Substitutions in a minibinder against NADH-quinone oxidoreductase subunit E

Target, from Phyllobacteriaceae (possibly one domain of the subunit): MSDVAAPVVETKPTTDRAQKPAAEPTTIAPEDFRKPSAIAKPAEADDLKLISGVGPRIEGVLHSLGIYTFAQIAEWQAPEIAWVDDYLNFRGRVARDNWIAQAGALADGGLEEYQRRFGKSPR

Starting minibinder, 94 residues: QREREEERRREERRRAFLRMFQRMYREYRRELRRLGRGGEELRRFLMIYTVERRDGYIVLFTDRRRRRIYYITLDREGLREFERELREFLRRLQ

Folding the sequences together gives this model.
């Protein structure tokens, strides 16, 4: 079986059509840190303390920032993670304590999903 | 076709990110040695973390002296390769 009649695809560099710049790592400075989007307090806020590393005091601070749900935390990108770490003087703790993945599991399927991913119950 | 080119670009970004970390790591290590300080103090200036998300992974490293954060988004395969290469780099510096 021979190659198809349009082997042109293999001889043409496909990168010429992409408007994507050359791959470079992203750098953010403190002025580029981004405060997470806030929401009004929902009727049924999530129990953020189910995230290992989030206690009652930290939950209170998150509430004061308008953070009430696992879905909110699960959406944080590097600029938001940096902002929250800086605000709480955590020095990388949000990433170290794996807040994003825990919040994602809880948002996706509650305690059952959390146990499936982490092999234990948060309580 | 197009997916192959995107995979190549992701690999290129991953390698560039690793090289940047390696360069900064060596720079700090050299400076600390010139000042007579141990390599363990390096961790107070340059730390690396992995953040798992629904749509992949973020690898972050923080440069506390320059007050900069560098990051890259990787899929699972890219993260495995990054971690393997990072472990090899650190092992060779012992």
């Amino acid at each position: 079986m021979s190659d198809v009649a349009a082997p042109v695809v293999e001889t043409k560099p496909t990168t010429d059509r992409a408007q994507k710049p050359a791959a470079e790592p992203t750098t953010i400075a403190p002025e580029d840190f981004r405060k997470p989007s806030a929401i009004a307090k929902p009727a049924e806020a999530d129990d953020l303390k189910l995230i290992s590393g989030v206690g009652p005091r930290i939950e209170g601070v998150l509430h004061s920032l308008g953070i009430y749900t696992f879905a909110q935390i699960a959406e944080w990108q590097a600029p938001e993670i940096a902002w929250v770490d800086d605000y709480l003087n955590f020095r990388g703790r949000v990433a170290r304590d794996n807040w994003i993945a825990q919040a994602g599991a809880l948002a996706d399927g509650g305690l059952e999903e959390y146990q499936r991913r982490f092999g234990k119950s948060p309580r | 076709q197009r997916e192959r080119e995107e995979e190549r670009r992701r690999e290129e970004r991953r390698r560039a990110f690793l090289r940047m970390f390696q360069r900064m790591y060596r720079e700090y290590r050299r400076e600390l040695r010139r000042l007579g300080r141990g390599g363990e103090e390096l961790r107070r200036f340059l730390m690396i973390y992995t953040v798992e998300r629904r749509d992949g992974y973020i690898v972050l490293f923080t440069d506390r002296r320059r007050r900069r954060i560098y990051y890259i988004t990787l899929d699972r395969e890219g993260l495995r390769e990054f971690e393997r290469e990072l472990r090899e780099f650190l092992r060779r510096l012992q």

All structures and binding outcomes here are predictions, with no affinity measurement behind them.

The site combines an extended stretch near the target's N-terminus with a helical surface. The binder's third strand pairs with target Thr26 and Ile28, and its first helix covers target Ala23 and Pro25. Its first strand lies across target Ile81, Ala95 and Ile100, while the following loop reaches target Ala74 to Trp76 and Asp108. Each round makes substitutions in the current lead, initially the starting design, and is compared with it.

Round 1. I58T+R64F is predicted to be neutral. Binder loop residue Arg64 lies against target Arg91, and phenylalanine keeps that contact without the neighboring positive charge. On strand 2, the binder loses a marginal touch between Ile58 and target Gln77 and Ala78. Removing the like-charge pair brings no net gain in this combination, and neither substitution is kept.

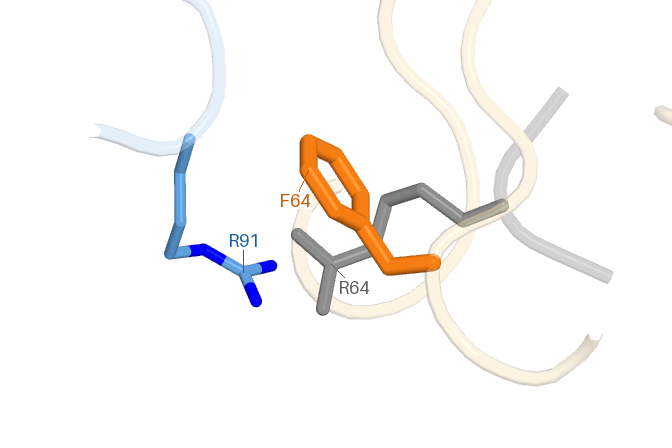
R64F beside target Arg91, with the old side chain in gray, the new one in orange and target residues in blue. Each close-up shows one of several predicted models, with close polar atoms joined by dashes; the text goes by what most predictions agree on, which may be fewer bonds.

Round 2. E5Q+Y70P leaves predicted binding about the same, so the current lead stands. Binder position 5, in helix 1, has no stable target contact. On strand 3, Pro70 rests on target Thr27 as tyrosine does, suggesting that this contact needs no aromatic ring.

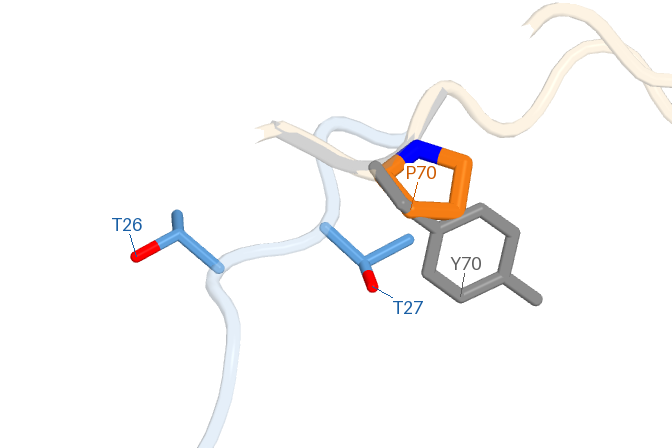
Y70P with target Thr26 and Thr27.

Round 3. T62I+I72V is predicted to be beneficial and becomes the current lead. On binder strand 2, Thr62 has no lasting contact, whereas Ile62 packs against target Phe90, a natural partner for a hydrocarbon side chain. Binder position 72 makes no steady contact before or after. As the pose shifts, binder Met47 meets target Arg91, Arg64 hydrogen bonds to the backbone of target Phe90, and Arg67 forms a salt bridge with target Asp86. Better engagement around this loop may explain the gain, though neither substitution is tested alone.

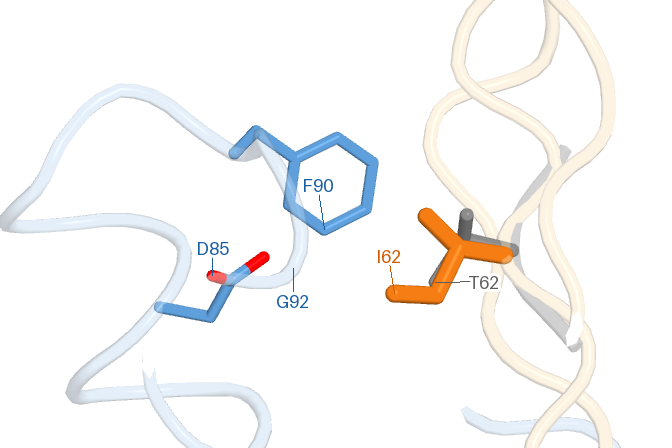
T62I with target Asp85, Phe90 and Gly92, the old binder laid onto the new pose.

Round 4. With Y57L+D63Q, predicted binding is much weaker, and the pair is dropped. Both sit on binder strand 2, where position 57 has no stable contact and Asp63 only grazes target Phe90. Gln63 loses that touch, and the shifted binder also gives up the contacts of Met47, Ile62 and Arg64 gained in round 3. The damage appears indirect, perhaps through the positioning of the sheet.

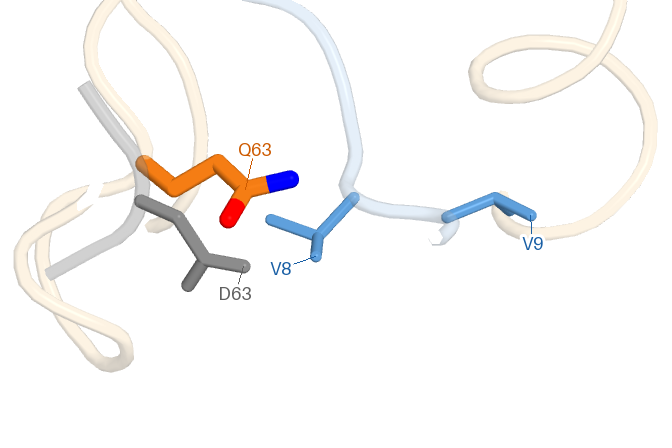
D63Q with target Val8 and Val9.

Round 5. G56N+R67W is expected to hurt and is not kept. Binder loop position 56 stays without a steady partner. At the start of strand 3, Trp67 trades arginine's salt bridge with target Asp86 for a hydrogen bond, and packs on target Phe33, Asp86 and Arg91. However, binder Met47, Ile62 and Arg64 lose their round 3 contacts, so the bulky ring may gain its own at its neighbors' expense.

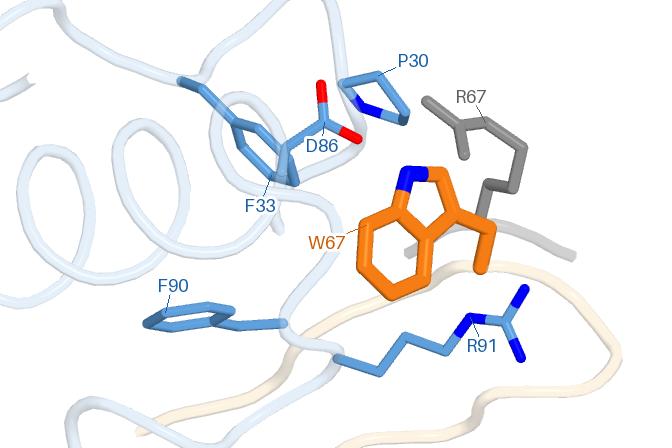
R67W among target Pro30, Phe33, Asp86, Phe90 and Arg91.

Round 6. M47G+Y49R+R68K is much less likely to bind, by the model, and is discarded. On binder strand 1, Gly47 has no side chain to replace methionine's packing on target Arg91. Arg49 keeps tyrosine's contacts with target Ala95 and Arg96 but loses Gly92, and brings a positive charge to an already basic patch. Binder position 68 makes only glancing contacts as either residue. Lost packing and repulsion are both plausible causes.

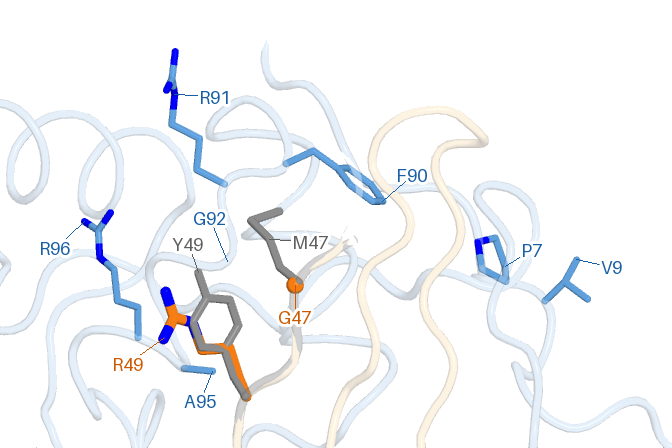
Y49R and M47G with target Phe90, Arg91, Gly92, Ala95 and Arg96.

Round 7. F21H+Y49F+R76A makes little predicted difference, and the current lead is unchanged. Binder Phe49 covers target Gly92, Ala95 and Arg96 just as tyrosine does, so the hydroxyl looks dispensable. Binder helix positions 21 and 76 have no stable contacts in either design.

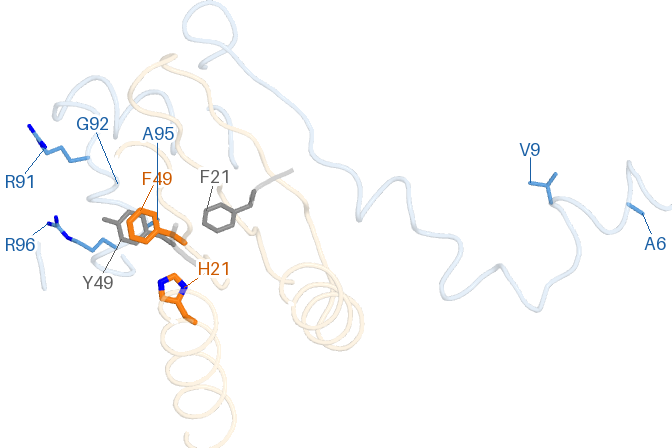
Y49F and F21H with target Ala6, Val9, Arg91, Gly92, Ala95 and Arg96.

Round 8. L74R+L90R is predicted to be deleterious and is set aside. Neither binder leucine, on strand 3 and helix 3, has a steady target contact, and Arg74 merely brushes target Glu24. The binder adopts a different pose. Local contacts do not explain this, but replacing two hydrophobic residues with charges may disturb the binder's own packing.

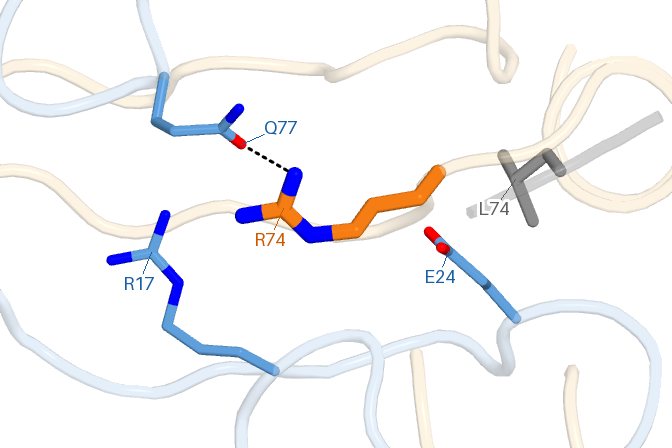
L74R with target Arg17, Glu24 and Gln77, the old binder laid onto the new pose.

Round 9. R53K+I69V+Y70H is expected to help, and all three are carried forward. Binder Arg53 hydrogen bonds to the backbone of target Trp76, while Lys53 also reaches those of Ala74 and Glu75; an ammonium group suits such a cluster of carbonyls. Binder Val69 preserves the strand pairing with target Ile28, and its packing moves from target Ala82 and Phe90 to Ile28 and Phe33. Binder His70 adds a hydrogen bond to target Thr27, and Arg68 now packs on target Ala29. Any of the three substitutions could contribute.

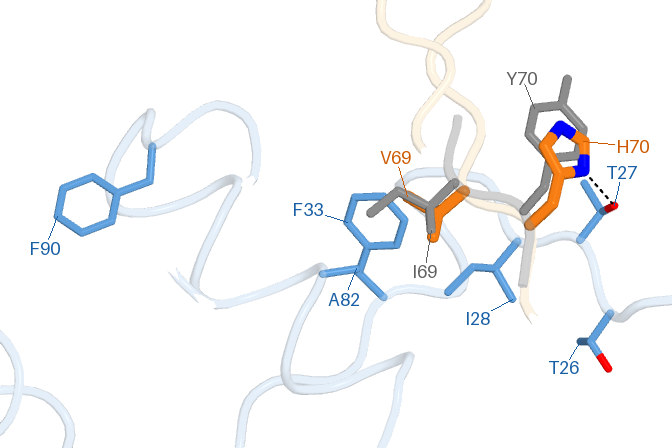
I69V and Y70H with target Thr26, Thr27, Ile28, Phe33, Ala82 and Phe90.

Round 10. Predicted binding falls sharply with F17L+I62L+R68I, which is rejected. In binder helix 1, Leu17 loses phenylalanine's packing on target Pro25. On strand 3, Arg68 lies along target Thr27 and Ala29, but Ile68 meets target Ile81 and Ala82 instead, in a shifted pose. Binder position 62 is only in light contact before and after. A loosened hold on the target's extended stretch is a plausible cause.

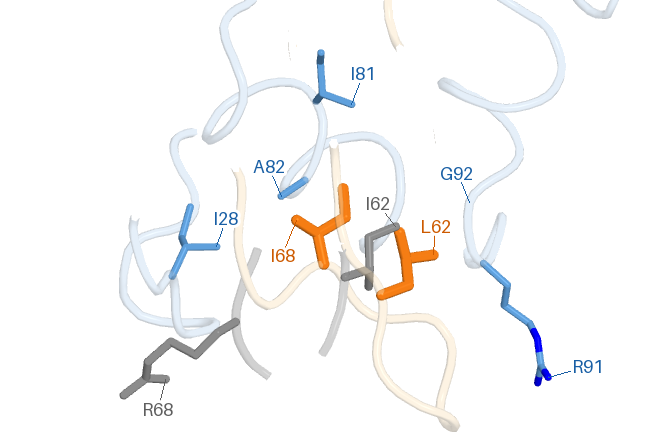
R68I and I62L with target Ile28, Ile81, Ala82, Arg91 and Gly92, the old binder laid onto the new pose.

Round 11. E12I+I58N+R68Y is predicted to be strongly deleterious, and the current lead stays. Binder Ile12 gains packing on target Ala23, and Tyr68 adds target Pro30 to arginine's contacts with Thr27 and Ala29. Binder Asn58 loses a faint touch on target Gln77 and Ala78. Elsewhere, binder Lys53 releases target Ala74 and Val69 stops packing on target Ile28. These modest changes do not account for so large a drop.

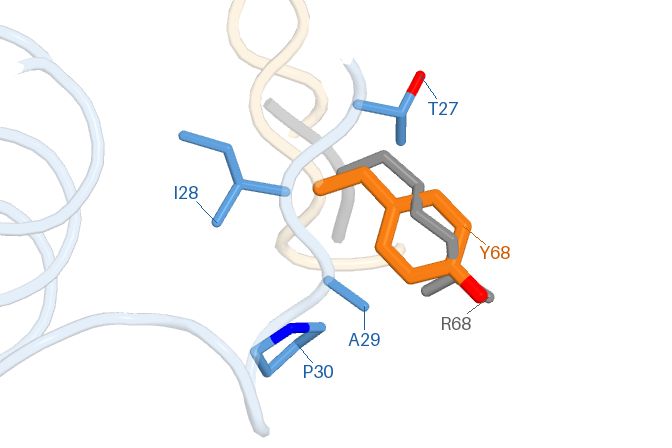
R68Y with target Thr27, Ile28, Ala29 and Pro30.

Round 12. V69D+Y71N is expected to hurt badly and is not adopted. Both binder residues keep their backbone hydrogen bonds to the target strand. However, Asp69 loses target Phe33, and Asn71 loses packing on target Thr26 and Ile28, retaining only Ala78. Backbone pairing alone seems insufficient, and a carboxylate is probably costly against this nonpolar surface.

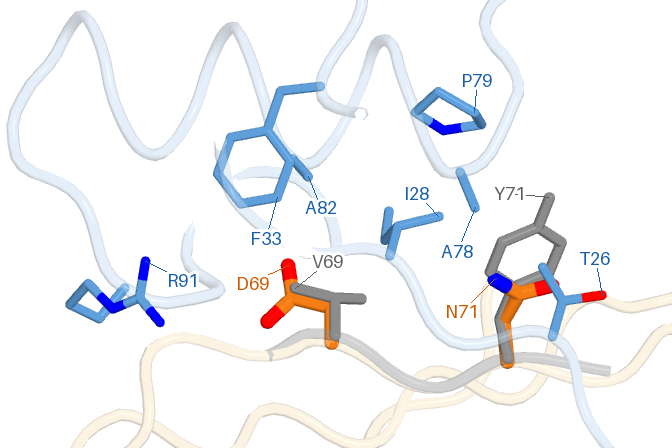
V69D and Y71N with target Thr26, Ile28, Phe33, Ala78 and Ala82.

Round 13. Y49A+I62L is about as likely to bind as the current lead, by the model, and does not replace it. Binder Ala49 keeps target Ala95 but loses Gly92 and Arg96, while Met47 picks up Gly92. Binder Leu62 remains in slight contact. The ring at 49 thus appears optional, and I62L alone is unlikely to explain round 10.

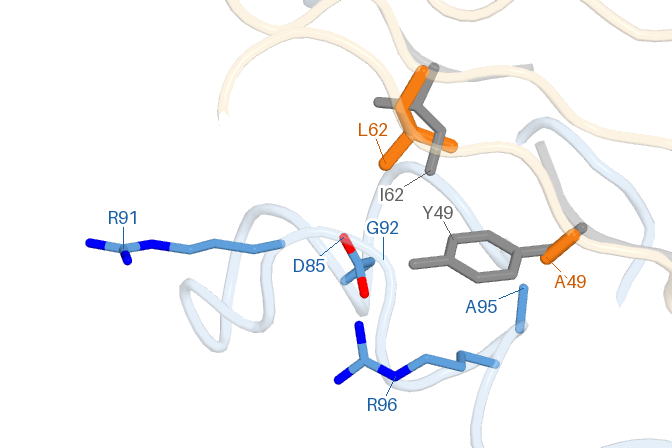
Y49A and I62L with target Asp85, Arg91, Gly92, Ala95 and Arg96.

Round 14. For A16L+Y71R the prediction is neutral, and neither is retained. Binder position 16, in helix 1, loses light contacts with target Ala23 and Pro25. Binder Arg71 gives up tyrosine's packing on target Thr26 and Ile28, but keeps the strand pairing and target Ala78, and adds a hydrogen bond to Thr26. That bond may offset the missing ring.

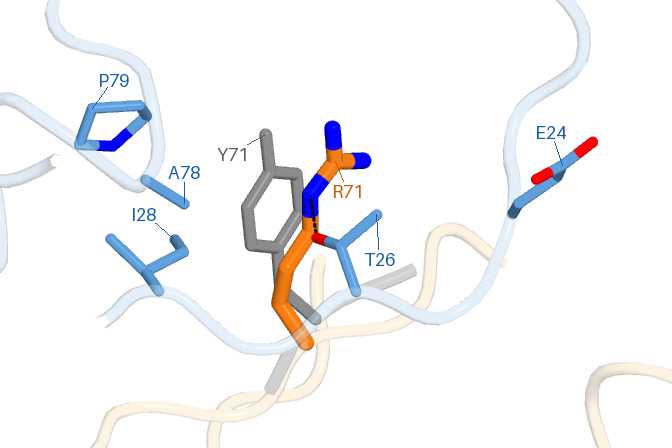
Y71R with target Glu24, Thr26, Ile28, Ala78 and Pro79.

Round 15. K53Q+Y71R gives far weaker predicted binding and is discarded. Binder Gln53 loses all of lysine's hydrogen bonds to the backbone of target Ala74, Glu75 and Trp76. This time binder Arg71 also fails to pair with target Thr26. Since Y71R is tolerated in round 14, suspicion falls on the loss of the charged anchor at 53, possibly compounded by Arg71.

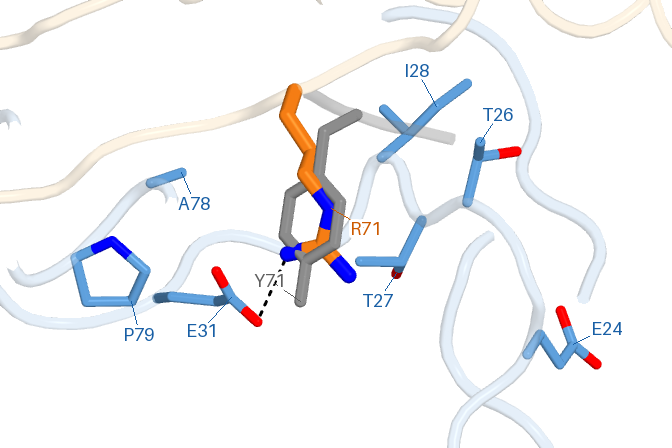
Y71R with target Thr26, Thr27, Ile28, Ala78 and Pro79.

Round 16. With E52P+G56Y, predicted binding is stronger, and this design becomes the current lead. At the end of binder strand 1, Pro52 packs on target Ala101, which glutamate only skims. In the adjoining loop, Tyr56 packs on target Lys20 and hydrogen bonds to target Gln77, where glycine has no steady contact. The pose shifts, and binder Arg13 gains a salt bridge with target Glu24. The added contacts, and perhaps a stiffer loop, could explain the pair's benefit.

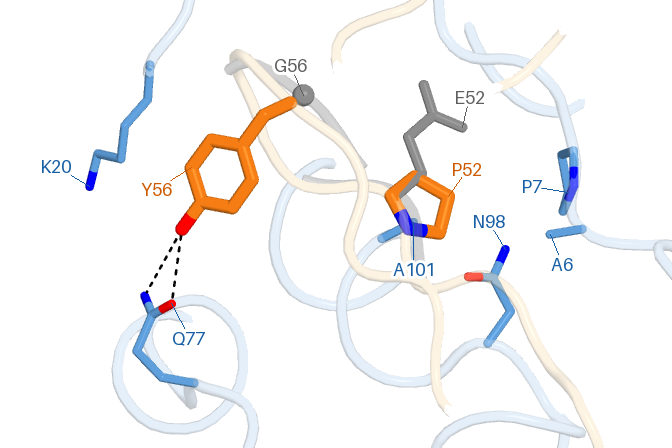
E52P and G56Y with target Lys20, Gln77, Asn98 and Ala101, the old binder laid onto the new pose.

Round 17. R13A+T73I is less likely to bind, by the model, and is dropped. In binder helix 1, Ala13 loses the salt bridge with target Glu24 and the packing on Pro25. On strand 3, Ile73 touches target Pro21 but cannot supply threonine's hydrogen bond to its backbone. Binder Ile62 and Arg64 also lose contacts with target Phe90. Either lost polar interaction could matter.

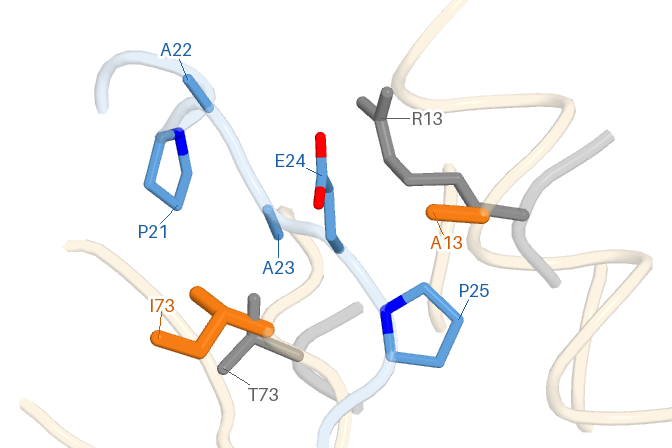
R13A and T73I along target Pro21 to Pro25.

Round 18. R13A+F45E shows no clear change in predicted binding, so the current lead remains. Binder Ala13 again lacks the salt bridge, now packing only on target Pro25, and helix position 45 has no stable contact as either residue. The same contacts with target Phe90 disappear as in round 17. This points toward T73I as the costlier substitution there, although F45E prevents a clean comparison.

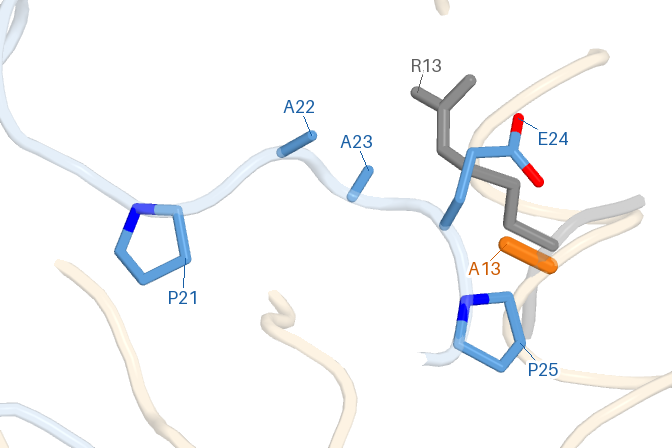
R13A along target Pro21 to Pro25.

Round 19. R44E+M47Q is expected to hurt and is not kept. Binder Glu44, in helix 2, comes only marginally near target Arg91, with no salt bridge despite the opposite charge. Binder Gln47 reduces methionine's packing on that arginine to a graze, and Ile62 and Arg64 again lose contacts with target Phe90. Together with round 6, this suggests a preference for a long nonpolar side chain at 47.

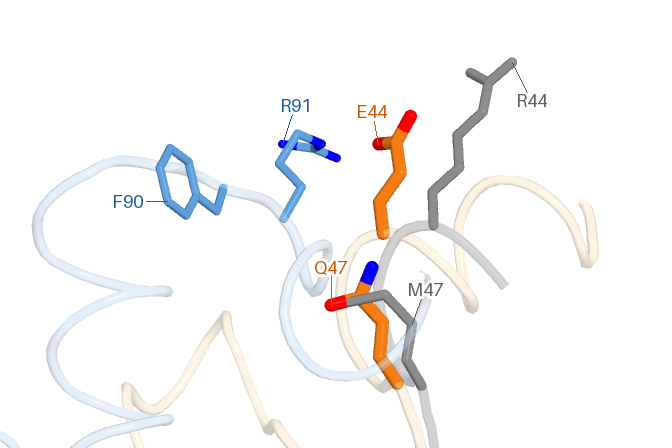
M47Q and R44E with target Phe90 and Arg91.

The best design is the one from round 16, carrying E52P+R53K+G56Y+T62I+I69V+Y70H+I72V. Its predicted binding is far stronger than that of the starting design, and its interface is modelled with confidence.

Final sequence: QREREEERRREERRRAFLRMFQRMYREYRRELRRLGRGGEELRRFLMIYTVPKRDYYIVLFIDRRRRRVHYVTLDREGLREFERELREFLRRLQ

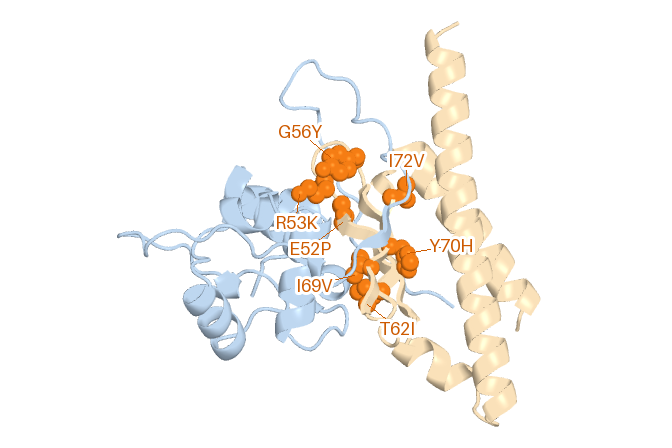
The final complex, with the target in pale blue, the binder in pale orange and side chains that differ from the start as orange spheres.

The predictions favor a binder whose third strand pairs with target Thr26 and Ile28 through positions 69 and 71. Position 69 suits a branched hydrophobic residue against target Ile28 and Phe33, while 71 suits tyrosine and can sometimes accept arginine. Binder His70 and Thr73 supply hydrogen bonds to target Thr27 and Pro21, and Phe17 covers target Pro25. Arg68 is worth keeping, since every design replacing it has much weaker predicted binding, though always alongside other substitutions.

On the helical surface, the model favors a positive side chain at binder position 53 for the backbone of target Ala74 to Trp76, flanked by Pro52 and Tyr56 as a pair. It also favors nonpolar packing from binder Met47 and Ile62 around target Phe90 and Arg91, with Arg67 opposite target Asp86. Binder positions 13 and 49 tolerate alanine in some combinations. The predictions argue against short polar residues at 69 and 71 together, a neutral residue at 53, and charges in place of Leu74 and Leu90. Bulk that adds contacts locally while displacing others is also best avoided. These preferences are inferred from combined substitutions, so no single position has a proven share.